Target, a peptidoglycan binding-like domain-containing protein from an unclassified Streptomyces: MTLSYGDEGPEVEDLQWRLRAAWVYFGPVDGRYGNKVREAVREFQRWRSIQGDPLGVYGPSTRAALEGEQSGN

Starting antibody Fv: VH: EVQLVQSGAEVKKPGESLKISCKGSGYTFTNYFIGWVRQMPGKGLEWMGIIDIRFLTTRYSPSFQGQVTISADKSISTAYLQWSSLKASDTAMYYCARTKIDDTQSLAFGYWGQGTLVTVSS VL: QSVLTQPPSVSGAPGQRVTISCTGSSSDLGADDPVHWYQQLPGTAPKLLIYGNDERASGVPDRFSGSKSGTSASLAITGLQSEDEADYYCQSDLKKLKLIVFGGGTKLTVL

Folding the sequences together gives this model.
């Protein structure tokens, strides 16, 4: 499921935890896709050279990369 | 209230192993990072590394990469700092500290343990 | 060499204002990397004073304040008291490097 600015809910909360583990997000885990979450997604995409998702949008390519990085938990 | 209680002082010889602990209470342990900070006698603070308790992922200062192991046990709300072979230069005070979470996007250490003095001498 | 540079010592008389600087290199410390400040009284663990450049931690008197411009940060202490005699450390979260660093520390002497 694609997540973007303005989205809310448990999937955004999970994303916030994962962005924190990736060292790009240190704000509250509140389930709200605000400006700081969007900036963190953008930074992750640039750092990992993610192709196929709009910058700052948590789409299938970004999700696959971020979840793959976290699978060793 | 948030508390970090560290294990007691240690007196060791070079080559011995050591694992010191930091038990957190008064908060949800898996929501935060725990960092480890060294202070050699008469010297300043040195960040050694940090662990994200939720995912058990670690980052180390380049100066400490390969020198220590940071770990945690979620079931007992405890973080660890571990050496496989101590050196005399490891003589220092070791602090654990928990991050503060807020909208400033900062990794400030808002809560500190009391410190564990480790003395390594032959 | 330390990424964050602090003066080794500063001094002031009671009631005066002192400042402590914390300066990073432009290649390592970005304008968006926050700076935090800690007080360490003799024989005690460090205590957070200022975080996120300028936010006071709970219980810290308003005579302590912080600021940051570019790669340089400053801790200001007004109305200096003898109890302020301590070591002070800055810290930054170097997001590009994925590191945390402390400055070398500053000893404040109250004359």
């Amino acid at each position: 499921m694609t997540l973007s600015y303005g989205d809310e809910g448990p999937e955004v909360e999970d994303l916030q935890w994962r962005l924190r583990a990736a060292w790009v997000y240190f704000g509250p885990v509140d389930g709200r896709y605000g400006n700081k979450v969007r900036e963190a997604v953008r930074e992750f995409q640039r750092w990992r050279s993610i192709q196929g998702d709009p910058l700052g949008v948590y789409g299938p390519s970004t999700r696959a990369a971020l979840e793959g990085e976290q699978s060793g938990n | 209230e948030v508390q970090l209680v560290q294990s007691g002082a240690e007196v060791k010889k070079p080559g011995e192993s050591l694992k010191i602990s930091c038990k957190g209470s008064g908060y949800t342990f898996t929501n935060y990072f725990i960092g480890w900070v060294r202070q050699m006698p008469g010297k300043g603070l040195e960040w050694m590394g940090i662990i994200d308790i939720r995912f058990l992922t670690t980052r180390y200062s380049p100066s400490f990469q390969g020198q220590v192991t940071i770990s945690a046990d979620k079931s007992i709300s405890t973080a660890y700092l571990q050496w496989s072979s101590l050196k005399a230069s490891d003589t220092a005070m070791y602090y654990c500290a928990r991050t503060k979470i807020d909208d400033t996007q900062s990794l400030a250490f808002g809560y500190w343990g009391q410190g564990t003095l480790v003395t390594v001498s032959s | 060499q330390s990424v964050l540079t602090q003066p080794p010592s500063v001094s002031g008389a009671p009631g005066q204002r002192v400042t402590i600087s914390c300066t990073g290199s432009s290649s390592d410390l970005g304008a968006d990397d926050p700076v935090h400040w800690y007080q360490q009284l003799p024989g005690t663990a460090p205590k957070l004073l200022i975080y996120g450049n300028d936010e006071r931690a709970s219980g810290v008197p308003d005579r302590f304040s912080g600021s940051k411009s570019g790669t340089s940060a400053s801790l200001a202490i007004t109305g200096l008291q003898s109890e302020d005699e301590a070591d002070y450390y800055c810290q930054s979260d170097l997001k590009k490097l994925k590191l945390i660093v402390f400055g070398g520390g500053t000893k404040l002497t109250v004359l």

The site comprised helical target residues, including Trp17, Arg20 and Ala21, and a loop bearing Trp23 and Phe26. Heavy-chain CDR-H1 and CDR-H2 spanned both parts, while CDR-H3 and light-chain CDR-L3 mainly met the loop. Numbering is sequential along each chain. All structures and outcomes were computed rather than measured, with each design judged at its predicted interface.

Trial 1 made heavy-chain Leu107→Asp in CDR-H3, where leucine lay against target Trp23 and Phe26. Predicted affinity was about the same, and the starting design remained the running best. Aspartate kept both contacts and hydrogen-bonded to Trp23, but heavy-chain Phe33 and Ile50 lost contact with the target loop, possibly cancelling any gain.

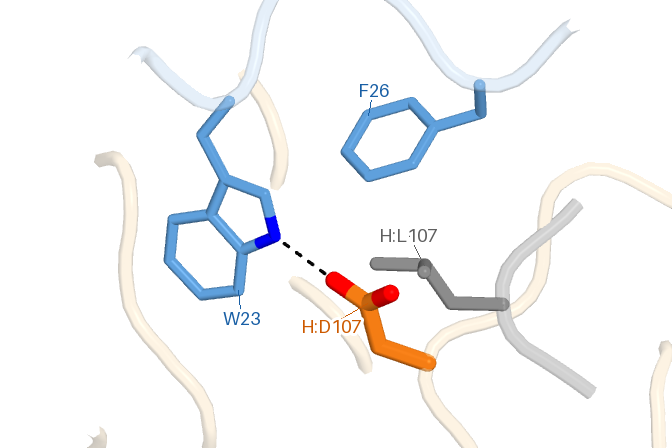
Heavy-chain Leu107→Asp beside target Trp23 and Phe26, with the old side chain gray, the new one orange and target residues blue. In every panel, a dashed line is a polar contact in that particular model; the text goes by what most predictions agree on, which may be fewer bonds.

Trial 2 introduced light-chain Ile100→Tyr at a CDR-L3 position with no consistent target contact. The predicted effect was neutral. Tyrosine only grazed target Trp23 and Phe26, while heavy-chain Leu107 lost its contact with Trp23, so the ring apparently added little net packing.

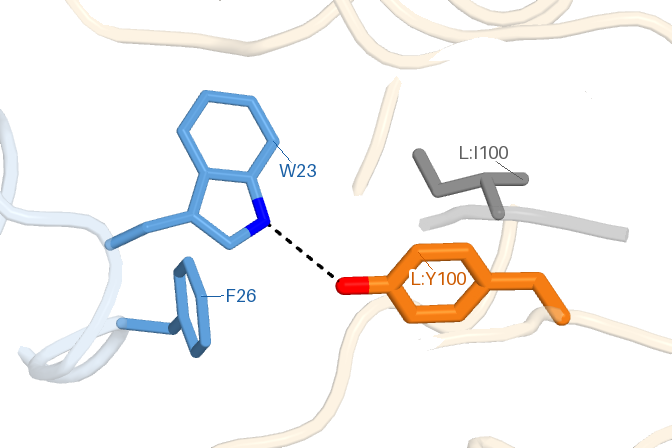
Light-chain Ile100→Tyr with target Trp23 and Phe26.

In trial 3, light-chain Lys95→Arg replaced a CDR-L3 lysine that brushed target Trp23 and Glu43. Predicted affinity was higher, and this design became the running best. Arginine rested against target Phe26, and heavy-chain Asp52, Phe55 and Ile101 gained contacts with target Ala21, Gln70 and Arg20, respectively. This added packing may have outweighed the losses, which included the salt bridge from heavy-chain Asp52 to target Arg20.

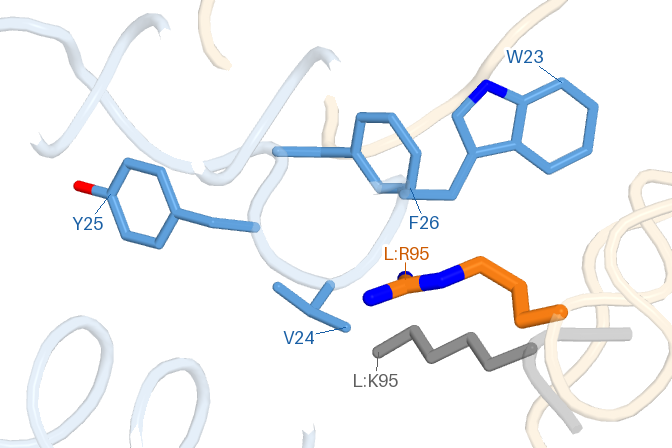
Light-chain Lys95→Arg with target Trp23, Val24, Tyr25 and Phe26.

Trial 4 tested heavy-chain Arg54→Asp in CDR-H2, where arginine lay against target Trp17. The variant was a far poorer predicted binder and was discarded. The pose shifted, aspartate only skimmed target Arg20, and heavy-chain Asn31 also lost Trp17. A short carboxylate probably could not replace a long, cationic side chain against the indole ring.

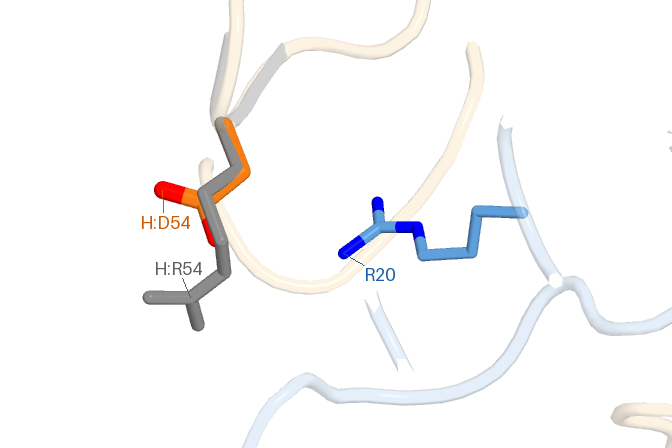
Heavy-chain Arg54→Asp with target Arg20, the old binder overlaid on the new pose.

Trial 5 made heavy-chain Gln105→Met at a CDR-H3 residue touching target Phe26. Predicted affinity was essentially unchanged, and glutamine was retained. Methionine contacted target Tyr25 and Phe26, and heavy-chain Ile101 also reached Phe26. The contacts did not explain why this extra packing brought no benefit.

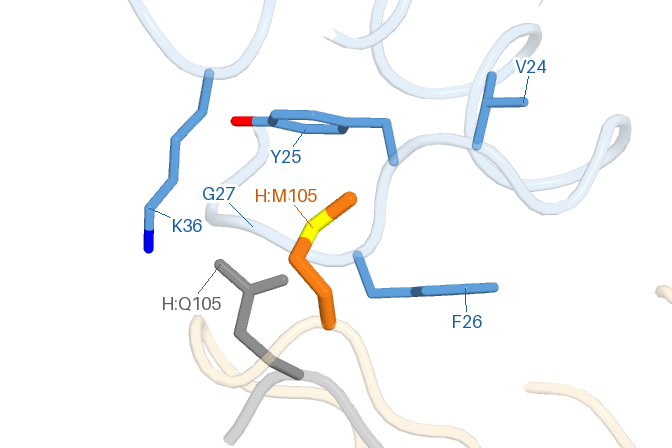
Heavy-chain Gln105→Met with target Val24, Tyr25, Phe26, Gly27 and Lys36.

In trial 6, heavy-chain Leu107→Arg replaced the leucine lying on target Trp23 and Phe26. The predicted effect was neutral, so leucine stayed. Arginine kept both contacts and hydrogen-bonded to the backbone of target Arg20. Leucine, aspartate and arginine all reached the same rings, suggesting that charge mattered little here.

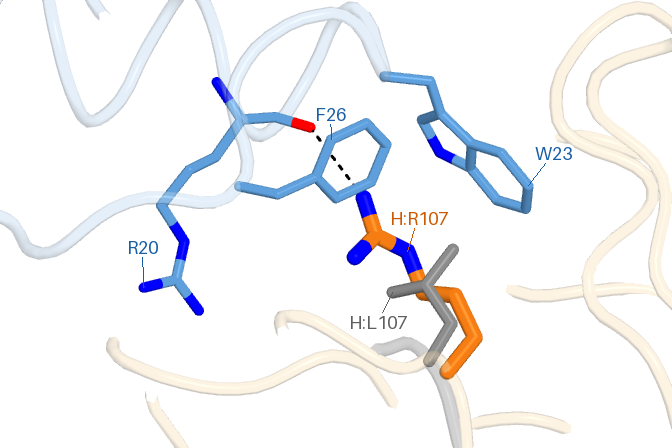
Heavy-chain Leu107→Arg with target Arg20, Trp23 and Phe26.

Trial 7 introduced heavy-chain Phe33→Trp in CDR-H1, where phenylalanine contacted target Arg20 and Trp23. The result was a better predicted binder and became the running best. Tryptophan kept both partners and added target Phe26, probably because its larger ring covered more of this aromatic patch. Contacts also shifted elsewhere: heavy-chain Asp103 gained a backbone hydrogen bond to target Lys36, light-chain Lys96 reached target Trp47, and light-chain Lys98 lost a salt bridge with target Glu43.

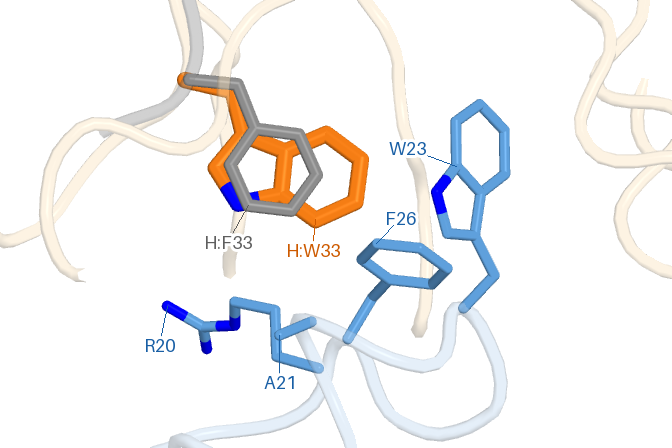
Heavy-chain Phe33→Trp with target Arg20, Ala21, Trp23 and Phe26.

Trial 8 tested light-chain Leu99→Arg at a CDR-L3 residue in marginal contact with target Trp23. Predicted affinity hardly moved, and the substitution was dropped. Arginine likewise only grazed Trp23, suggesting a position too peripheral to matter much.

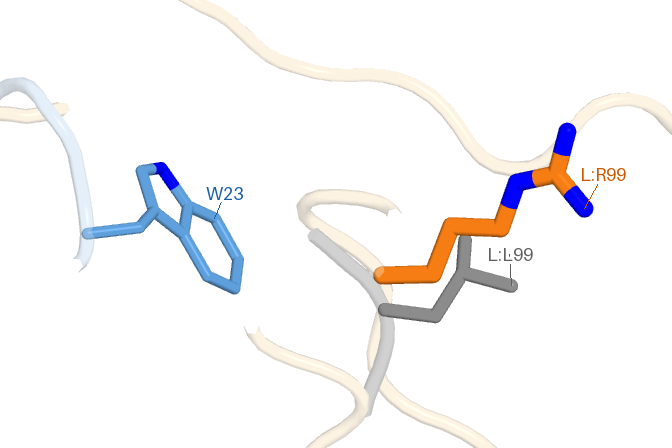
Light-chain Leu99→Arg with target Trp23.

In trial 9, heavy-chain Asp52→Glu lengthened a CDR-H2 side chain that scarcely reached target Ala21. The predicted effect was positive, and the substitution joined the running best. Glutamate settled against Ala21 and heavy-chain Thr57 met target Gln70, although heavy-chain Asp103 and Gln105 lost hydrogen bonds. The extra methylene probably closed a gap while preserving the charge.

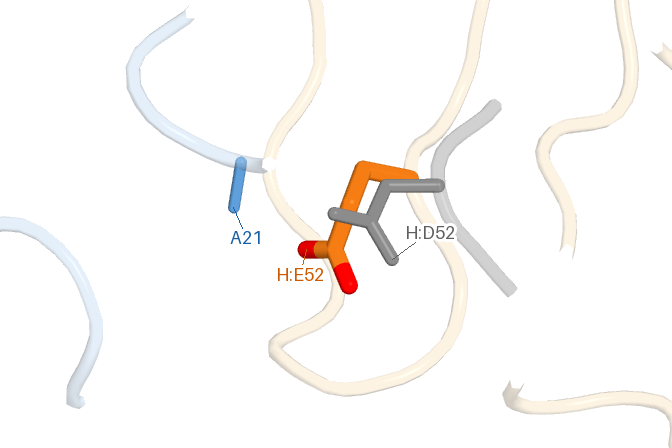
Heavy-chain Asp52→Glu with target Ala21.

Trial 10 made heavy-chain Asn31→Met in CDR-H1, where asparagine rested on target Trp17. Predicted affinity was lower, and asparagine was kept. Methionine still touched Trp17, so the contacts offered no clear explanation.

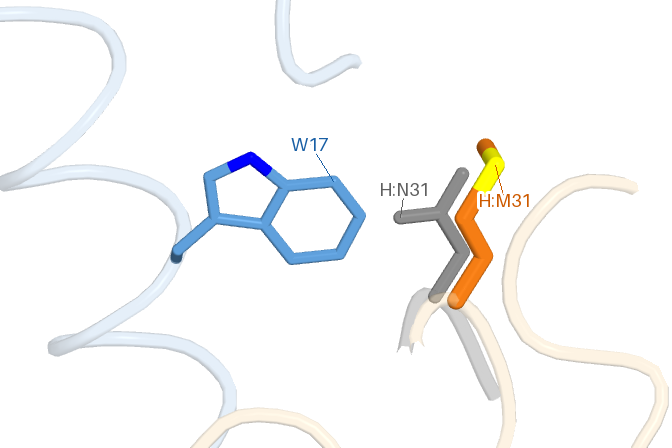
Heavy-chain Asn31→Met with target Trp17.

Trial 11, light-chain Arg95→Lys, restored the original residue where arginine contacted target Phe26. The variant was an equivalent predicted binder, and arginine stayed. Lysine now lay against both target Trp23 and Phe26. Arginine's earlier advantage may therefore have depended on its surroundings, which had since acquired heavy-chain Trp33 and Glu52.

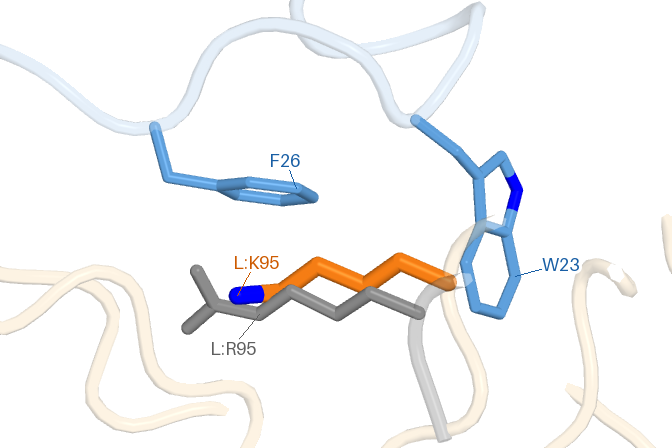
Light-chain Arg95→Lys with target Trp23 and Phe26.

Trial 12 introduced light-chain Lys98→Met in CDR-L3, where lysine touched target Trp23 and hydrogen-bonded to the backbone of target Ala22. The predicted effect was neutral, leaving the running best unchanged. Methionine kept the Trp23 contact without the hydrogen bond, suggesting that the bond and the charge contributed little.

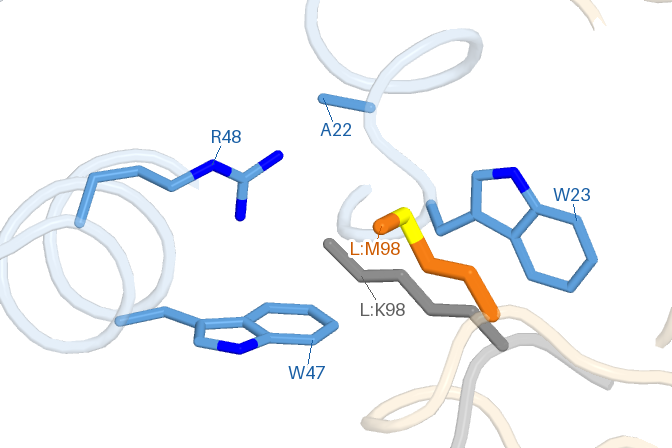
Light-chain Lys98→Met with target Ala22, Trp23, Trp47 and Arg48.

In trial 13, heavy-chain Arg54→Phe placed an aromatic ring where arginine met target Trp17. This gave a poorer predicted binder and was not kept. Phenylalanine also contacted Trp17, and hydrogen bonds appeared elsewhere, but heavy-chain Thr57 lost target Gln70 and light-chain Arg95 lost target Phe26. A neutral ring apparently could not stand in for arginine.

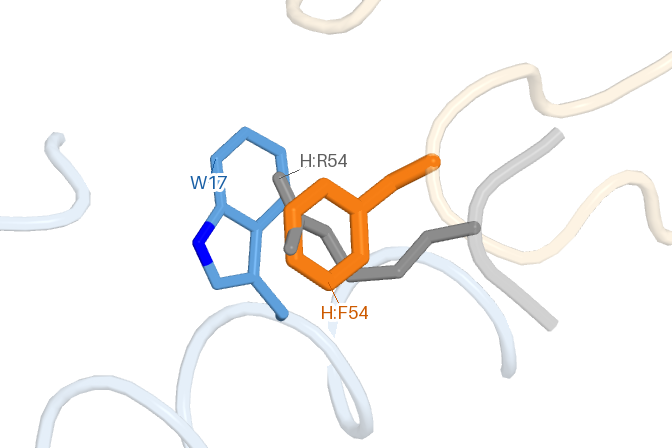
Heavy-chain Arg54→Phe with target Trp17.

Trial 14 tested light-chain Arg95→Val, replacing the arginine on target Phe26. Predicted affinity was similar, and the running best stood. Valine contacted target Trp23 and Phe26, implying that packing here required neither length nor charge in this background.

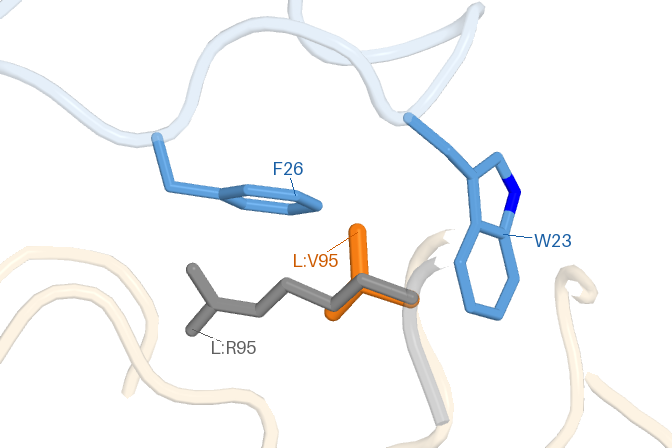
Light-chain Arg95→Val with target Trp23 and Phe26.

Trial 15 made heavy-chain Asn31→Thr at the asparagine touching target Trp17. The predicted effect was negative, and threonine was rejected. As with methionine, the Trp17 contact persisted. Asparagine's small, planar amide may have fitted better than either, although the contacts did not show how.

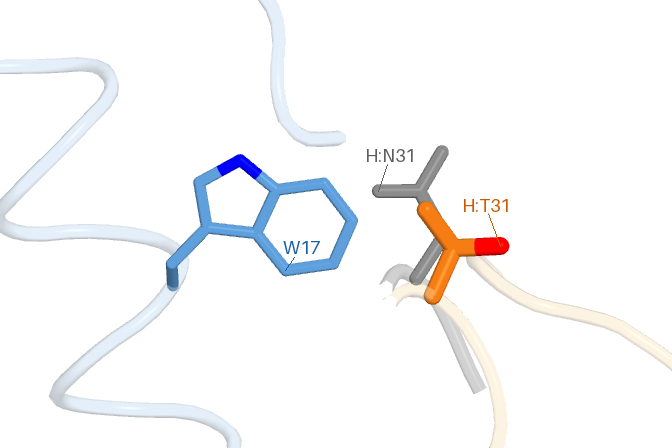
Heavy-chain Asn31→Thr with target Trp17.

In trial 16, heavy-chain Arg54→Gln exchanged the arginine on target Trp17 for a neutral amide. Predicted affinity was far lower, and arginine was retained. Glutamine still touched Trp17, while heavy-chain Thr57 lost target Gln70 and heavy-chain Asn31 gained a backbone hydrogen bond to target Arg20. Aspartate, phenylalanine and glutamine all lacked a positive charge, consistent with the loss of a cation–π interaction with the indole.

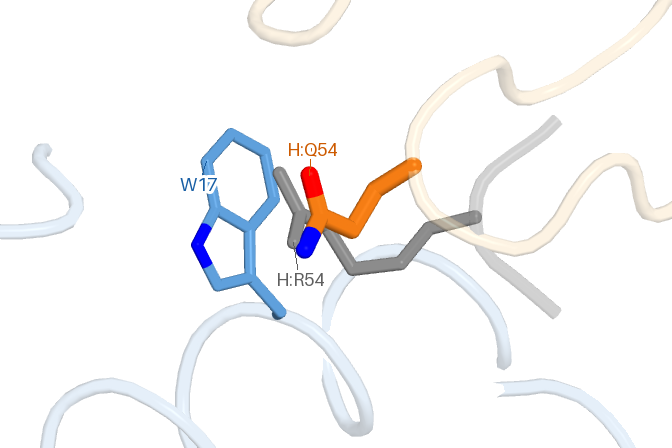
Heavy-chain Arg54→Gln with target Trp17.

The best design overall carried light-chain Lys95→Arg, heavy-chain Phe33→Trp and heavy-chain Asp52→Glu. It was a far better predicted binder than the starting Fv, and its interface was modelled with confidence.

Final antibody Fv: VH: EVQLVQSGAEVKKPGESLKISCKGSGYTFTNYWIGWVRQMPGKGLEWMGIIEIRFLTTRYSPSFQGQVTISADKSISTAYLQWSSLKASDTAMYYCARTKIDDTQSLAFGYWGQGTLVTVSS VL: QSVLTQPPSVSGAPGQRVTISCTGSSSDLGADDPVHWYQQLPGTAPKLLIYGNDERASGVPDRFSGSKSGTSASLAITGLQSEDEADYYCQSDLRKLKLIVFGGGTKLTVL

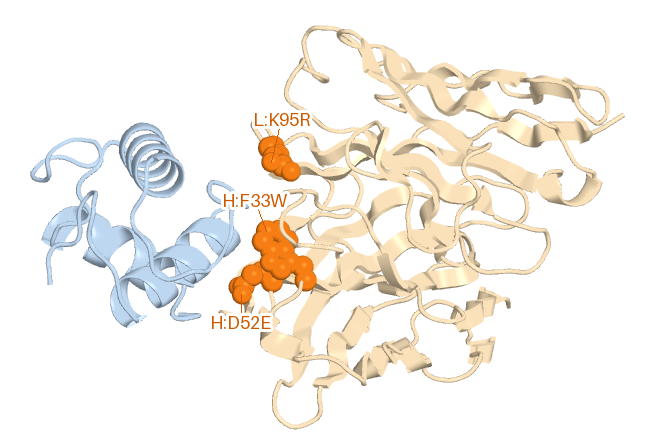
The final complex, with the target pale blue, the binder pale orange and side chains that differ from the start as orange spheres.

The predictions favored a binder that covered both target Trp17 and the patch formed by target Arg20, Ala21, Trp23 and Phe26. At Trp17, they favored a long, cationic arginine at heavy-chain position 54 and asparagine at heavy-chain position 31. Over the patch, they favored a broad tryptophan ring at heavy-chain position 33 and the longer reach of glutamate at heavy-chain position 52. Heavy-chain Ile50, Phe55, Thr57, Arg59 and Ile101 also formed part of the interface but were not varied.

Arginine at light-chain position 95 helped initially, although lysine and valine later served about as well. Heavy-chain positions 105 and 107 and light-chain positions 98 to 100 tolerated the substitutions tried, and extra hydrogen bonds at heavy-chain position 107 brought no predicted gain. The substitutions to avoid, according to the predictions, were methionine or threonine at heavy-chain Asn31 and, above all, acidic or neutral replacements for heavy-chain Arg54.